The binder covers a mostly helical face of a bacterial RNase H type-1 domain-containing protein, where aromatic and aliphatic side chains lie among several lysines.

Target sequence: MIIYTDGGSRGNPGKAALGVVFCNEKGQTIKEYSEYLGDNLTNNEAEYLAVIFALKKFKLLFSKELAKKSELEIRSDSELIVRQLKAEYKILEEKIQKLFLEVWNLKFDFGKIKFKLIKREKNKQADFLVNQALDSQSKSQTLI

Starting minibinder: QNASEDLEDYIEDLITLLNFIRQLIEDGGFDPSDPESVKRFKNLIKLAIMYLARIIKVIEEAQ

Structure prediction before any mutation:
């Protein structure tokens, strides 16, 4: 299974959201998520939270037992988080170190997880879902 | 999927996690006077032990 992840904040730090797209190997969308994450988050925190969300959601949708037999490819357009998750880049911020550890704890419940860097042009649907969540949060605030 | 490819992938996972642990120590990320730092470090080491134990299991199941 292929999972596209994106996370971002407006302000960096600021209001943040994630976008997650579950695809089969044929590239057909199975499930999509657009979630507001809260305020005072950086782009990089949101990117990690998108990966964490994807792994947790897989276990909820398909079970922990199926996760253990599954090979996932996590696709992200963030070179920083992909390289950090592969230990190719140092992680200096304690907040990011905690998120790295959470990913690696979750990763153990799966058969295999590969992290793949993709171009932004290939991650448009996940990016749209991020903006959808952020736009919805702004509209809710202005309707009061 | 063959046992040799699984073994290589799981060894790479362990190496990745150990590299993170080493970097954390080198950068002063372990503070023995901070109980939360000690707890996080213990959990990280326990996780590495689990990843190592999985490699043994792959070898046993390949027989």
């Amino acid at each position: 299974m292929i999972i596209y992840t994106d996370g971002g904040s407006r302000g960096n730090p600021g209001k943040a959201a994630l976008g997650v797209v579950f695809c089969n190997e044929k590239g057909q969308t199975i499930k999509e998520y657009s979630e507001y994450l809260g305020d005072n988050l950086t782009n990089n925190e949101a990117e990690y939270l998108a990966v964490i969300f994807a792994l947790k959601k897989f276990k909820l949708l398909f079970s922990k037992e199926l996760a253990k037999k599954s090979e996932l490819e996590i696709r992200s357009d963030s070179e920083l988080i992909v390289r950090q998750l592969k230990a190719e880049y140092k992680i200096l911020e304690e907040k990011i170190q905690k998120l790295f550890l959470e990913v690696w704890n979750l990763k153990f419940d799966f058969g295999k997880i590969k992290f793949k860097l993709i171009k932004r042009e290939k991650n448009k649907q996940a990016d749209f879902l991020v903006n959808q969540a952020l736009d919805s949060q702004s509209k809710s605030q202005t309707l009061i | 999927q063959n046992a040799s490819e699984d073994l290589e992938d799981y060894i790479e996972d362990l190496i990745t996690l150990l590299n993170f642990i080493r970097q954390l120590i080198e950068d002063g990320g372990f503070d023995p006077s901070d109980p939360e730092s000690v707890k996080r470090f213990k959990n990280l080491i326990k996780l590495a032990i689990m990843y190592l134990a999985r490699i043994i299991k792959v070898i046993e199941e390949a027989q």

The binder has 63 residues, so any higher residue number below belongs to the target. All structures and binding changes here are computed, and none is measured in the lab. Each design is built on and compared with the reference, meaning the best binder so far, initially the starting one.

## Design 1

With D13->E, L17->M and L44->Q, the variant is predicted to bind far less strongly than the reference. Binder D13 lies against target W104 and forms a salt bridge with K107, L17 grazes F100, and L44 rests on L101. The variant has no reliable placement, so its contacts are unknown, but putting polar glutamine against a leucine is a plausible cost.

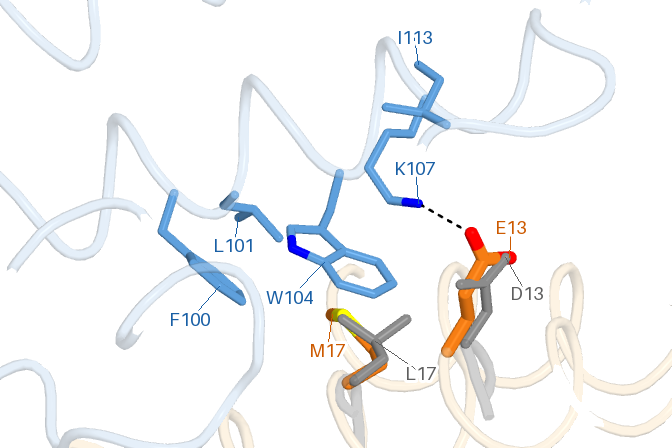
D13->E and L17->M near target F100, W104 and K107, with old side chains gray, new ones orange and target residues blue. The close-ups each come from a single predicted structure, whose polar contacts are dashed; the text counts only contacts that most of the models share.

## Design 2

For L17->P with R54->K, we'd expect much weaker binding. Binder R54 touches target F108 near the like charges of K68 and K107. Lysine keeps that charge, whereas proline at 17 may disrupt the first helix. That remains a guess, since the complex can't be modelled with confidence.

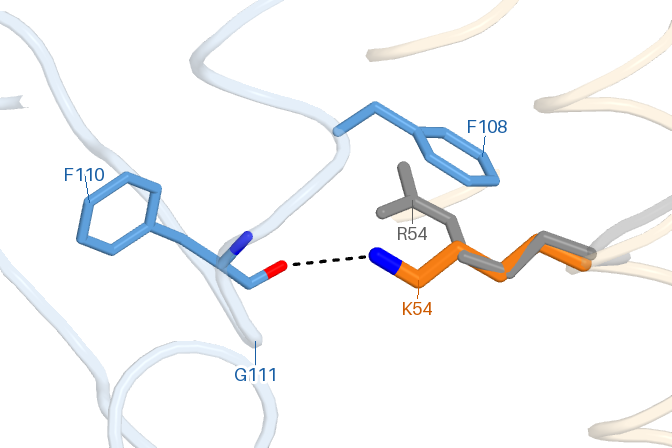
R54->K near target F108, F110 and G111.

## Design 3

Predicted binding after L17->S and Q23->H: sharply reduced. Serine gains a hydrogen bond to target W104. Histidine keeps Q23's contact with K90 but loses its hydrogen bond to the I91 backbone, and binder D13 leaves W104. New polar contacts, including R54's to the target backbone, apparently don't compensate.

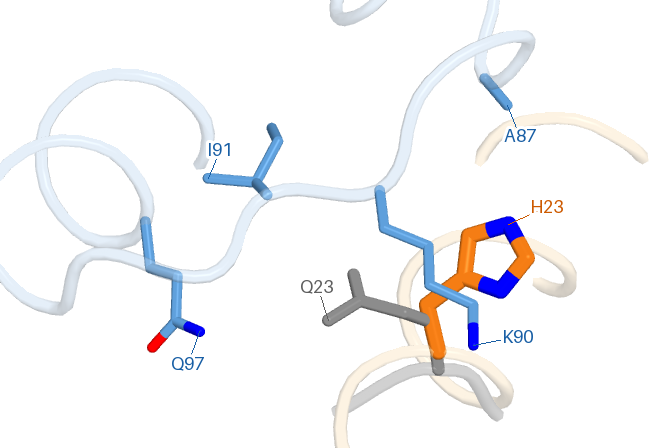
Q23->H near target A87, K90 and I91.

## Design 4

The binder with L47->E and Y51->D is expected to bind far less avidly. On the second helix, L47 covers target W104 and N105, while Y51 lies against W104 and F108 and hydrogen-bonds to both backbones. No dependable complex emerges, perhaps because carboxylates are costly to bury against aromatic rings.

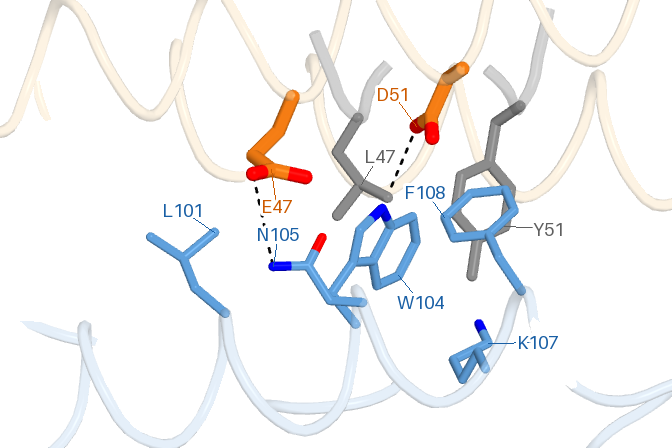
L47->E and Y51->D near target W104, N105 and F108.

## Design 5

As modelled, the Q1->V, R40->T and Y51->P variant appears to bind much less strongly. Position 1 has no lasting target contact either way. Threonine gives up R40's contacts with target E94 and K98, including the E94 salt bridge. Proline keeps only the F108 contact, and losing tyrosine's backbone hydrogen bonds probably contributes.

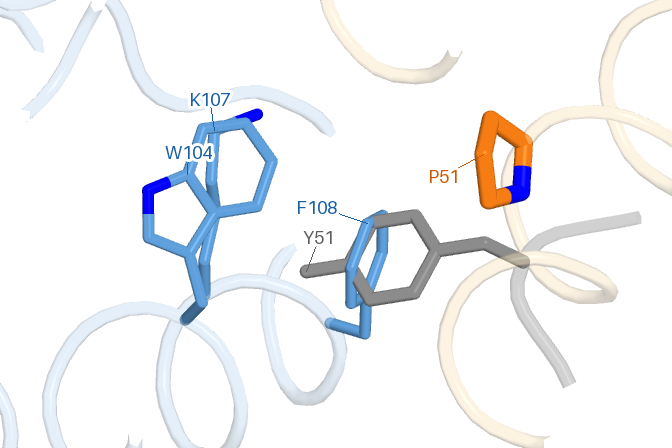
Y51->P near target W104 and F108.

## Design 6

With N19->I, L47->Y and R54->M, we'd expect binding far below the reference's. Binder N19 only brushes target A87, and R54 touches F108. Tyrosine might crowd the space L47 fills beside W104 and N105, but the modelled placement is too uncertain to tell.

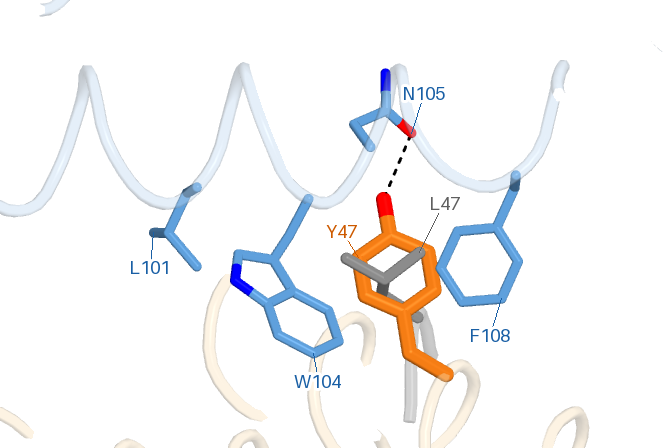
L47->Y near target L101, W104 and N105.

## Design 7

Binding after Y10->M and R54->E: greatly reduced, by prediction. Glutamate looks sensible, keeping the F108 contact and turning repulsion from target K68 into a salt bridge. However, methionine loses Y10's hydrogen bond to the G111 backbone, and the D6–K112 salt bridge and Y51's bond to F108 also go. Those losses may outweigh the new pairing.

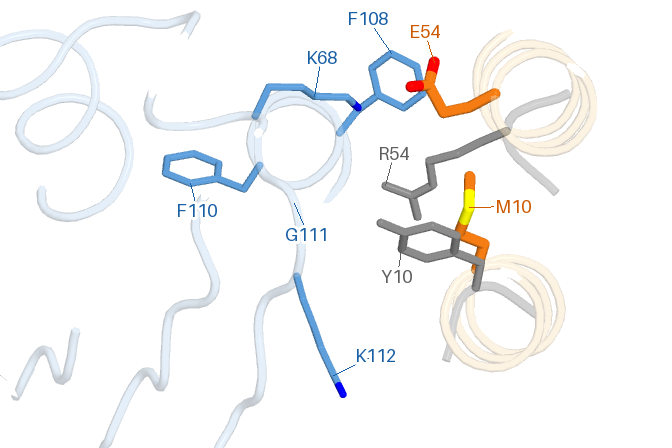
Y10->M and R54->E near target K68, F108 and G111.

## Design 8

The binder carrying F20->Y and Q23->Y is predicted to bind less avidly. Binder F20 nestles among target I91, Q97 and F100, whereas tyrosine touches only I91 and F100, so its hydroxyl may fit poorly. Y23 stays on K90 but lacks glutamine's hydrogen bond to the I91 backbone.

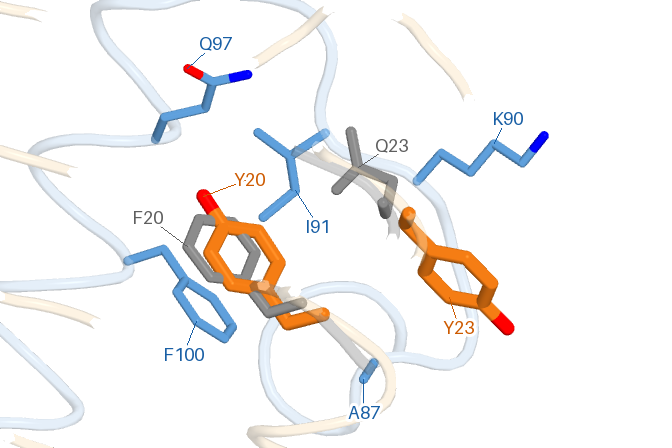
F20->Y and Q23->Y near target K90, I91, Q97 and F100.

## Design 9

It seems that R40->K, L47->K and Y51->P together weaken predicted binding. K40 loses the salt bridge to target E94, and P51 touches W104 and F108 without tyrosine's hydrogen bonds. K47 lays its long chain against L101 and W104 and hydrogen-bonds to W104 and N105. That might explain why the predicted drop is smaller than in design 5, though the other replacements differ too.

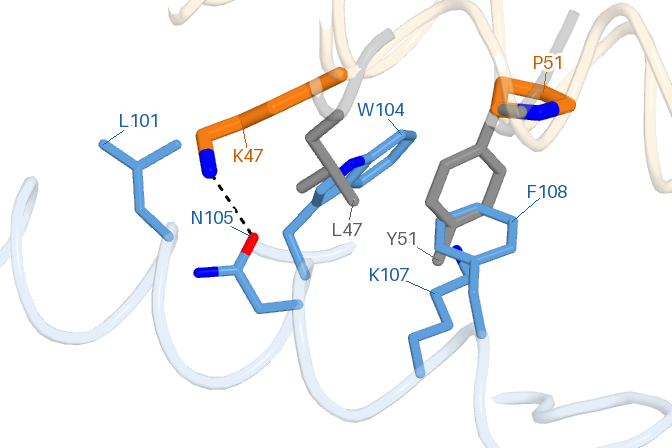
L47->K and Y51->P near target W104, N105 and F108.

## Design 10

For T16->M with L44->W, we'd expect far weaker binding. Methionine keeps T16's contacts with target K86, A87 and W104, and tryptophan adds F100 to L44's contact with L101. The contacts don't explain the drop, though the extra bulk may strain the fit.

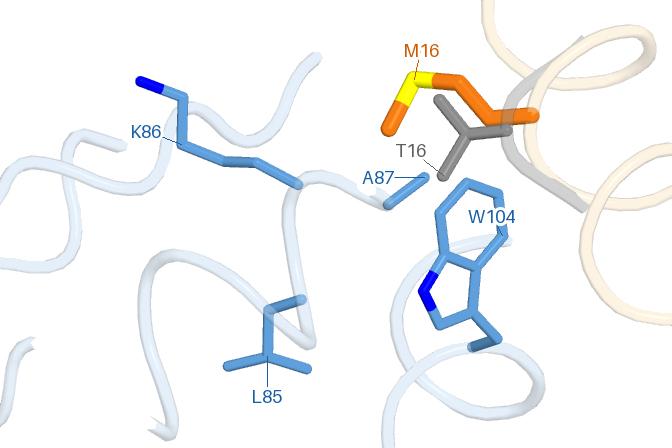
T16->M near target K86, A87 and W104.

## Design 11

Predicted binding after D13->N, T16->S and M50->K: reduced. Asparagine trades the salt bridge with target K107 for a hydrogen bond and leaves W104. Serine, lacking threonine's methyl group, only skims K86, A87 and W104. K50 keeps methionine's F108 contact, so the first helix seems the likelier source of the loss.

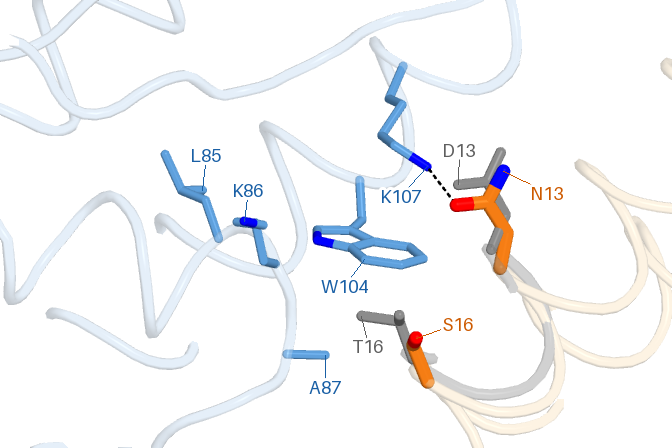
D13->N and T16->S near target K86, A87, W104 and K107.

## Design 12

The binder with N43->Q and M50->K is expected to bind more avidly than the reference. N43 has no steady target contact, while the longer glutamine reaches L101, plausibly extending the interface. K50 still lies on F108, and the D6–K112 salt bridge is lost. Neither replacement is tested alone, and both carry forward in the new reference.

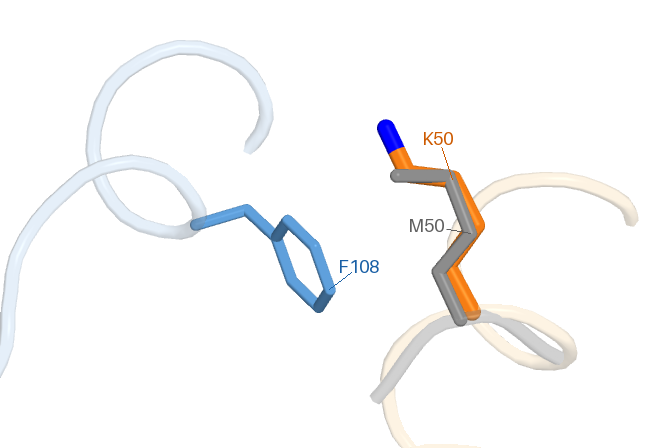
M50->K beside target F108.

## Design 13

The L24->A, D27->G and R40->I variant is predicted to bind more strongly still. The small A24 and G27 make only glancing contacts around target L92, giving up close contact with Q97 and the K90 salt bridge, respectively. Isoleucine loses R40's salt bridge to E94 but sits against E94 and K98, with no positive charge to repel the lysine.

Binder E36 now pairs with K98, and F41 meets Q97. T40 and K40 also lose the E94 bridge but make no lasting contact, so isoleucine's snug fit may matter. All three replacements share the credit and join the reference.

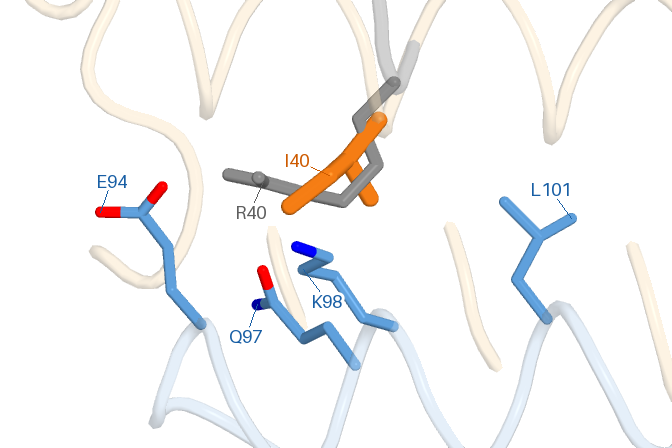
R40->I near target E94, Q97 and K98.

## Design 14

For F20->W with K50->Y, we'd expect much weaker binding than the updated reference's. Tryptophan may be too large for F20's niche among target I91, Q97 and F100, and tyrosine adds a ring where K50 meets F108. Without a trustworthy modelled complex, either could be responsible.

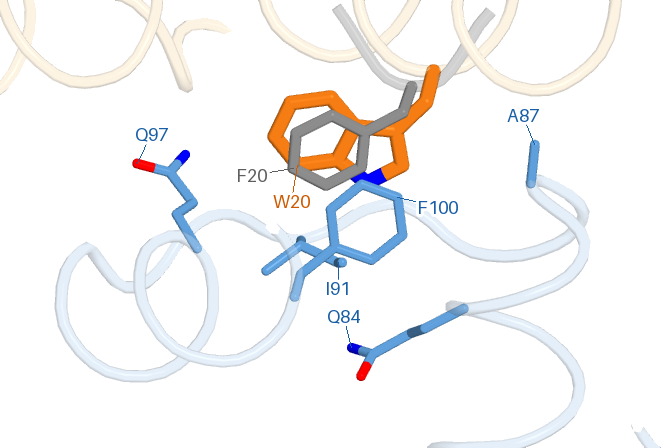
F20->W near target I91, Q97 and F100.

## Design 15

Binding after Y10->W and L47->M: tentatively predicted to fall. Both aromatics at 10 merely brush target G111. Methionine keeps L47's contacts with W104 and N105 and adds L101, while binder K50 gains a hydrogen bond to N105. These contacts don't account for the decline.

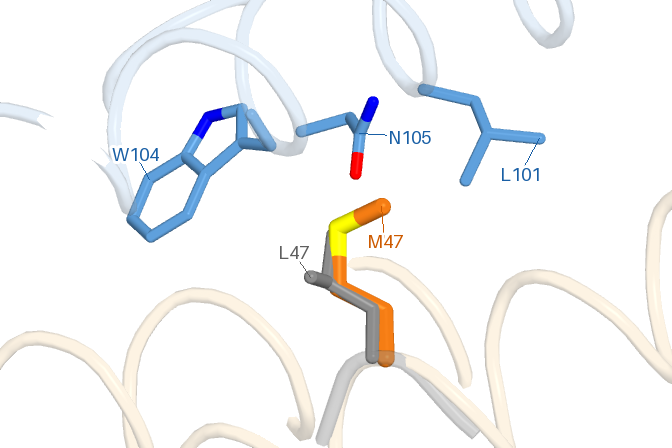
L47->M near target L101, W104 and N105.

## Design 16

The binder with D9->W and Q43->M is expected to bind about as avidly as the reference, which stays unchanged. Tryptophan lies on target K112 without D9's salt bridge, but binder D6 pairs with that lysine and Y10 bonds to the G111 backbone, possibly compensating. Methionine, like glutamine, reaches L101.

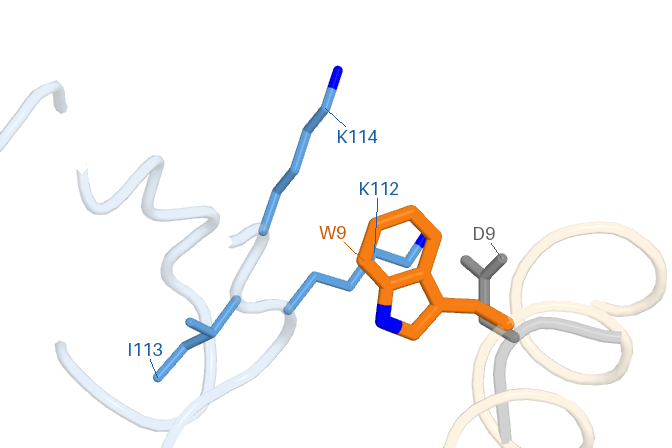
D9->W near target K112, I113 and K114.

## Design 17

With D13->N and F41->V, the modelled variant seems to bind far less strongly. N13 stays on target W104 but again swaps the K107 salt bridge for a hydrogen bond. The smaller valine loses F41's contact with Q97, binder F20 and G29 also let go of Q97, and D9 loses its K112 salt bridge. Both ends of the interface may be loosening.

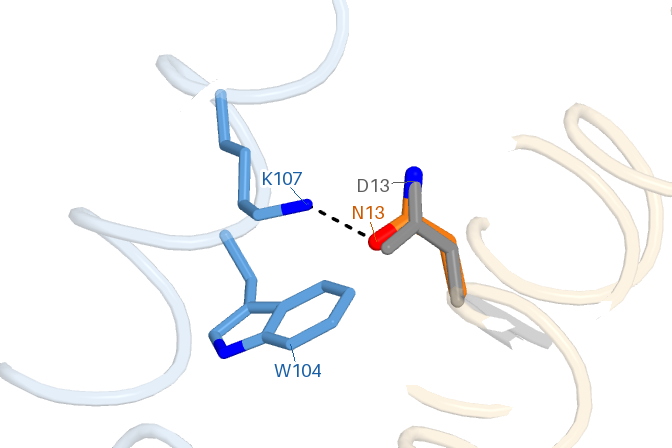
D13->N near target W104 and K107.

## What this target wants

The best overall is design 13, carrying L24->A, D27->G, R40->I, N43->Q and M50->K. It has a confidently modelled interface and is predicted to bind far better than the starting binder.

Final sequence: QNASEDLEDYIEDLITLLNFIRQAIEGGGFDPSDPESVKIFKQLIKLAIKYLARIIKVIEEAQ

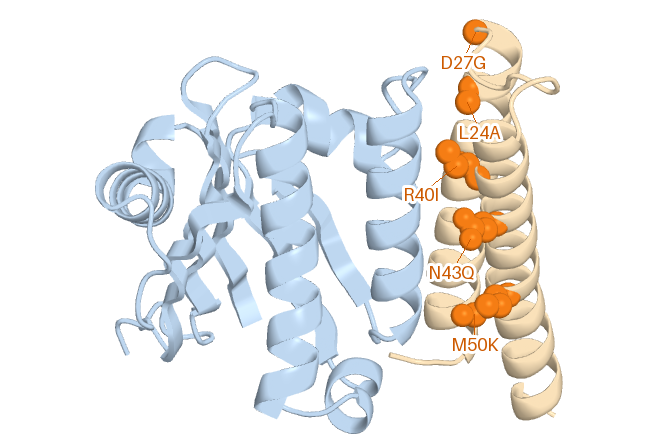
The final complex, with the target pale blue, the binder pale orange and side chains that differ from the start as orange spheres.

The predictions favor close-fitting, largely nonpolar cover over target F100, L101, W104 and F108, though replacements always come in groups, so individual preferences are inferences. On the binder's first helix, that means threonine at 16, leucine at 17 and phenylalanine at 20. On the second, it means leucines at 44 and 47, plus Y51 with its hydrogen bonds to the target backbone.

Around the rim, the predictions favor D13 pairing with target K107, Q23 bonding to the backbone, F41 against Q97, and uncharged I40 beside an E36–K98 salt bridge. A long side chain suits 43, lysine is accepted at 50, and small residues fit at 24 and 27. They argue against prolines in the helices, acids facing the aromatic patch, extra bulk at 16, 20, 44 or 47, and neutralizing D13.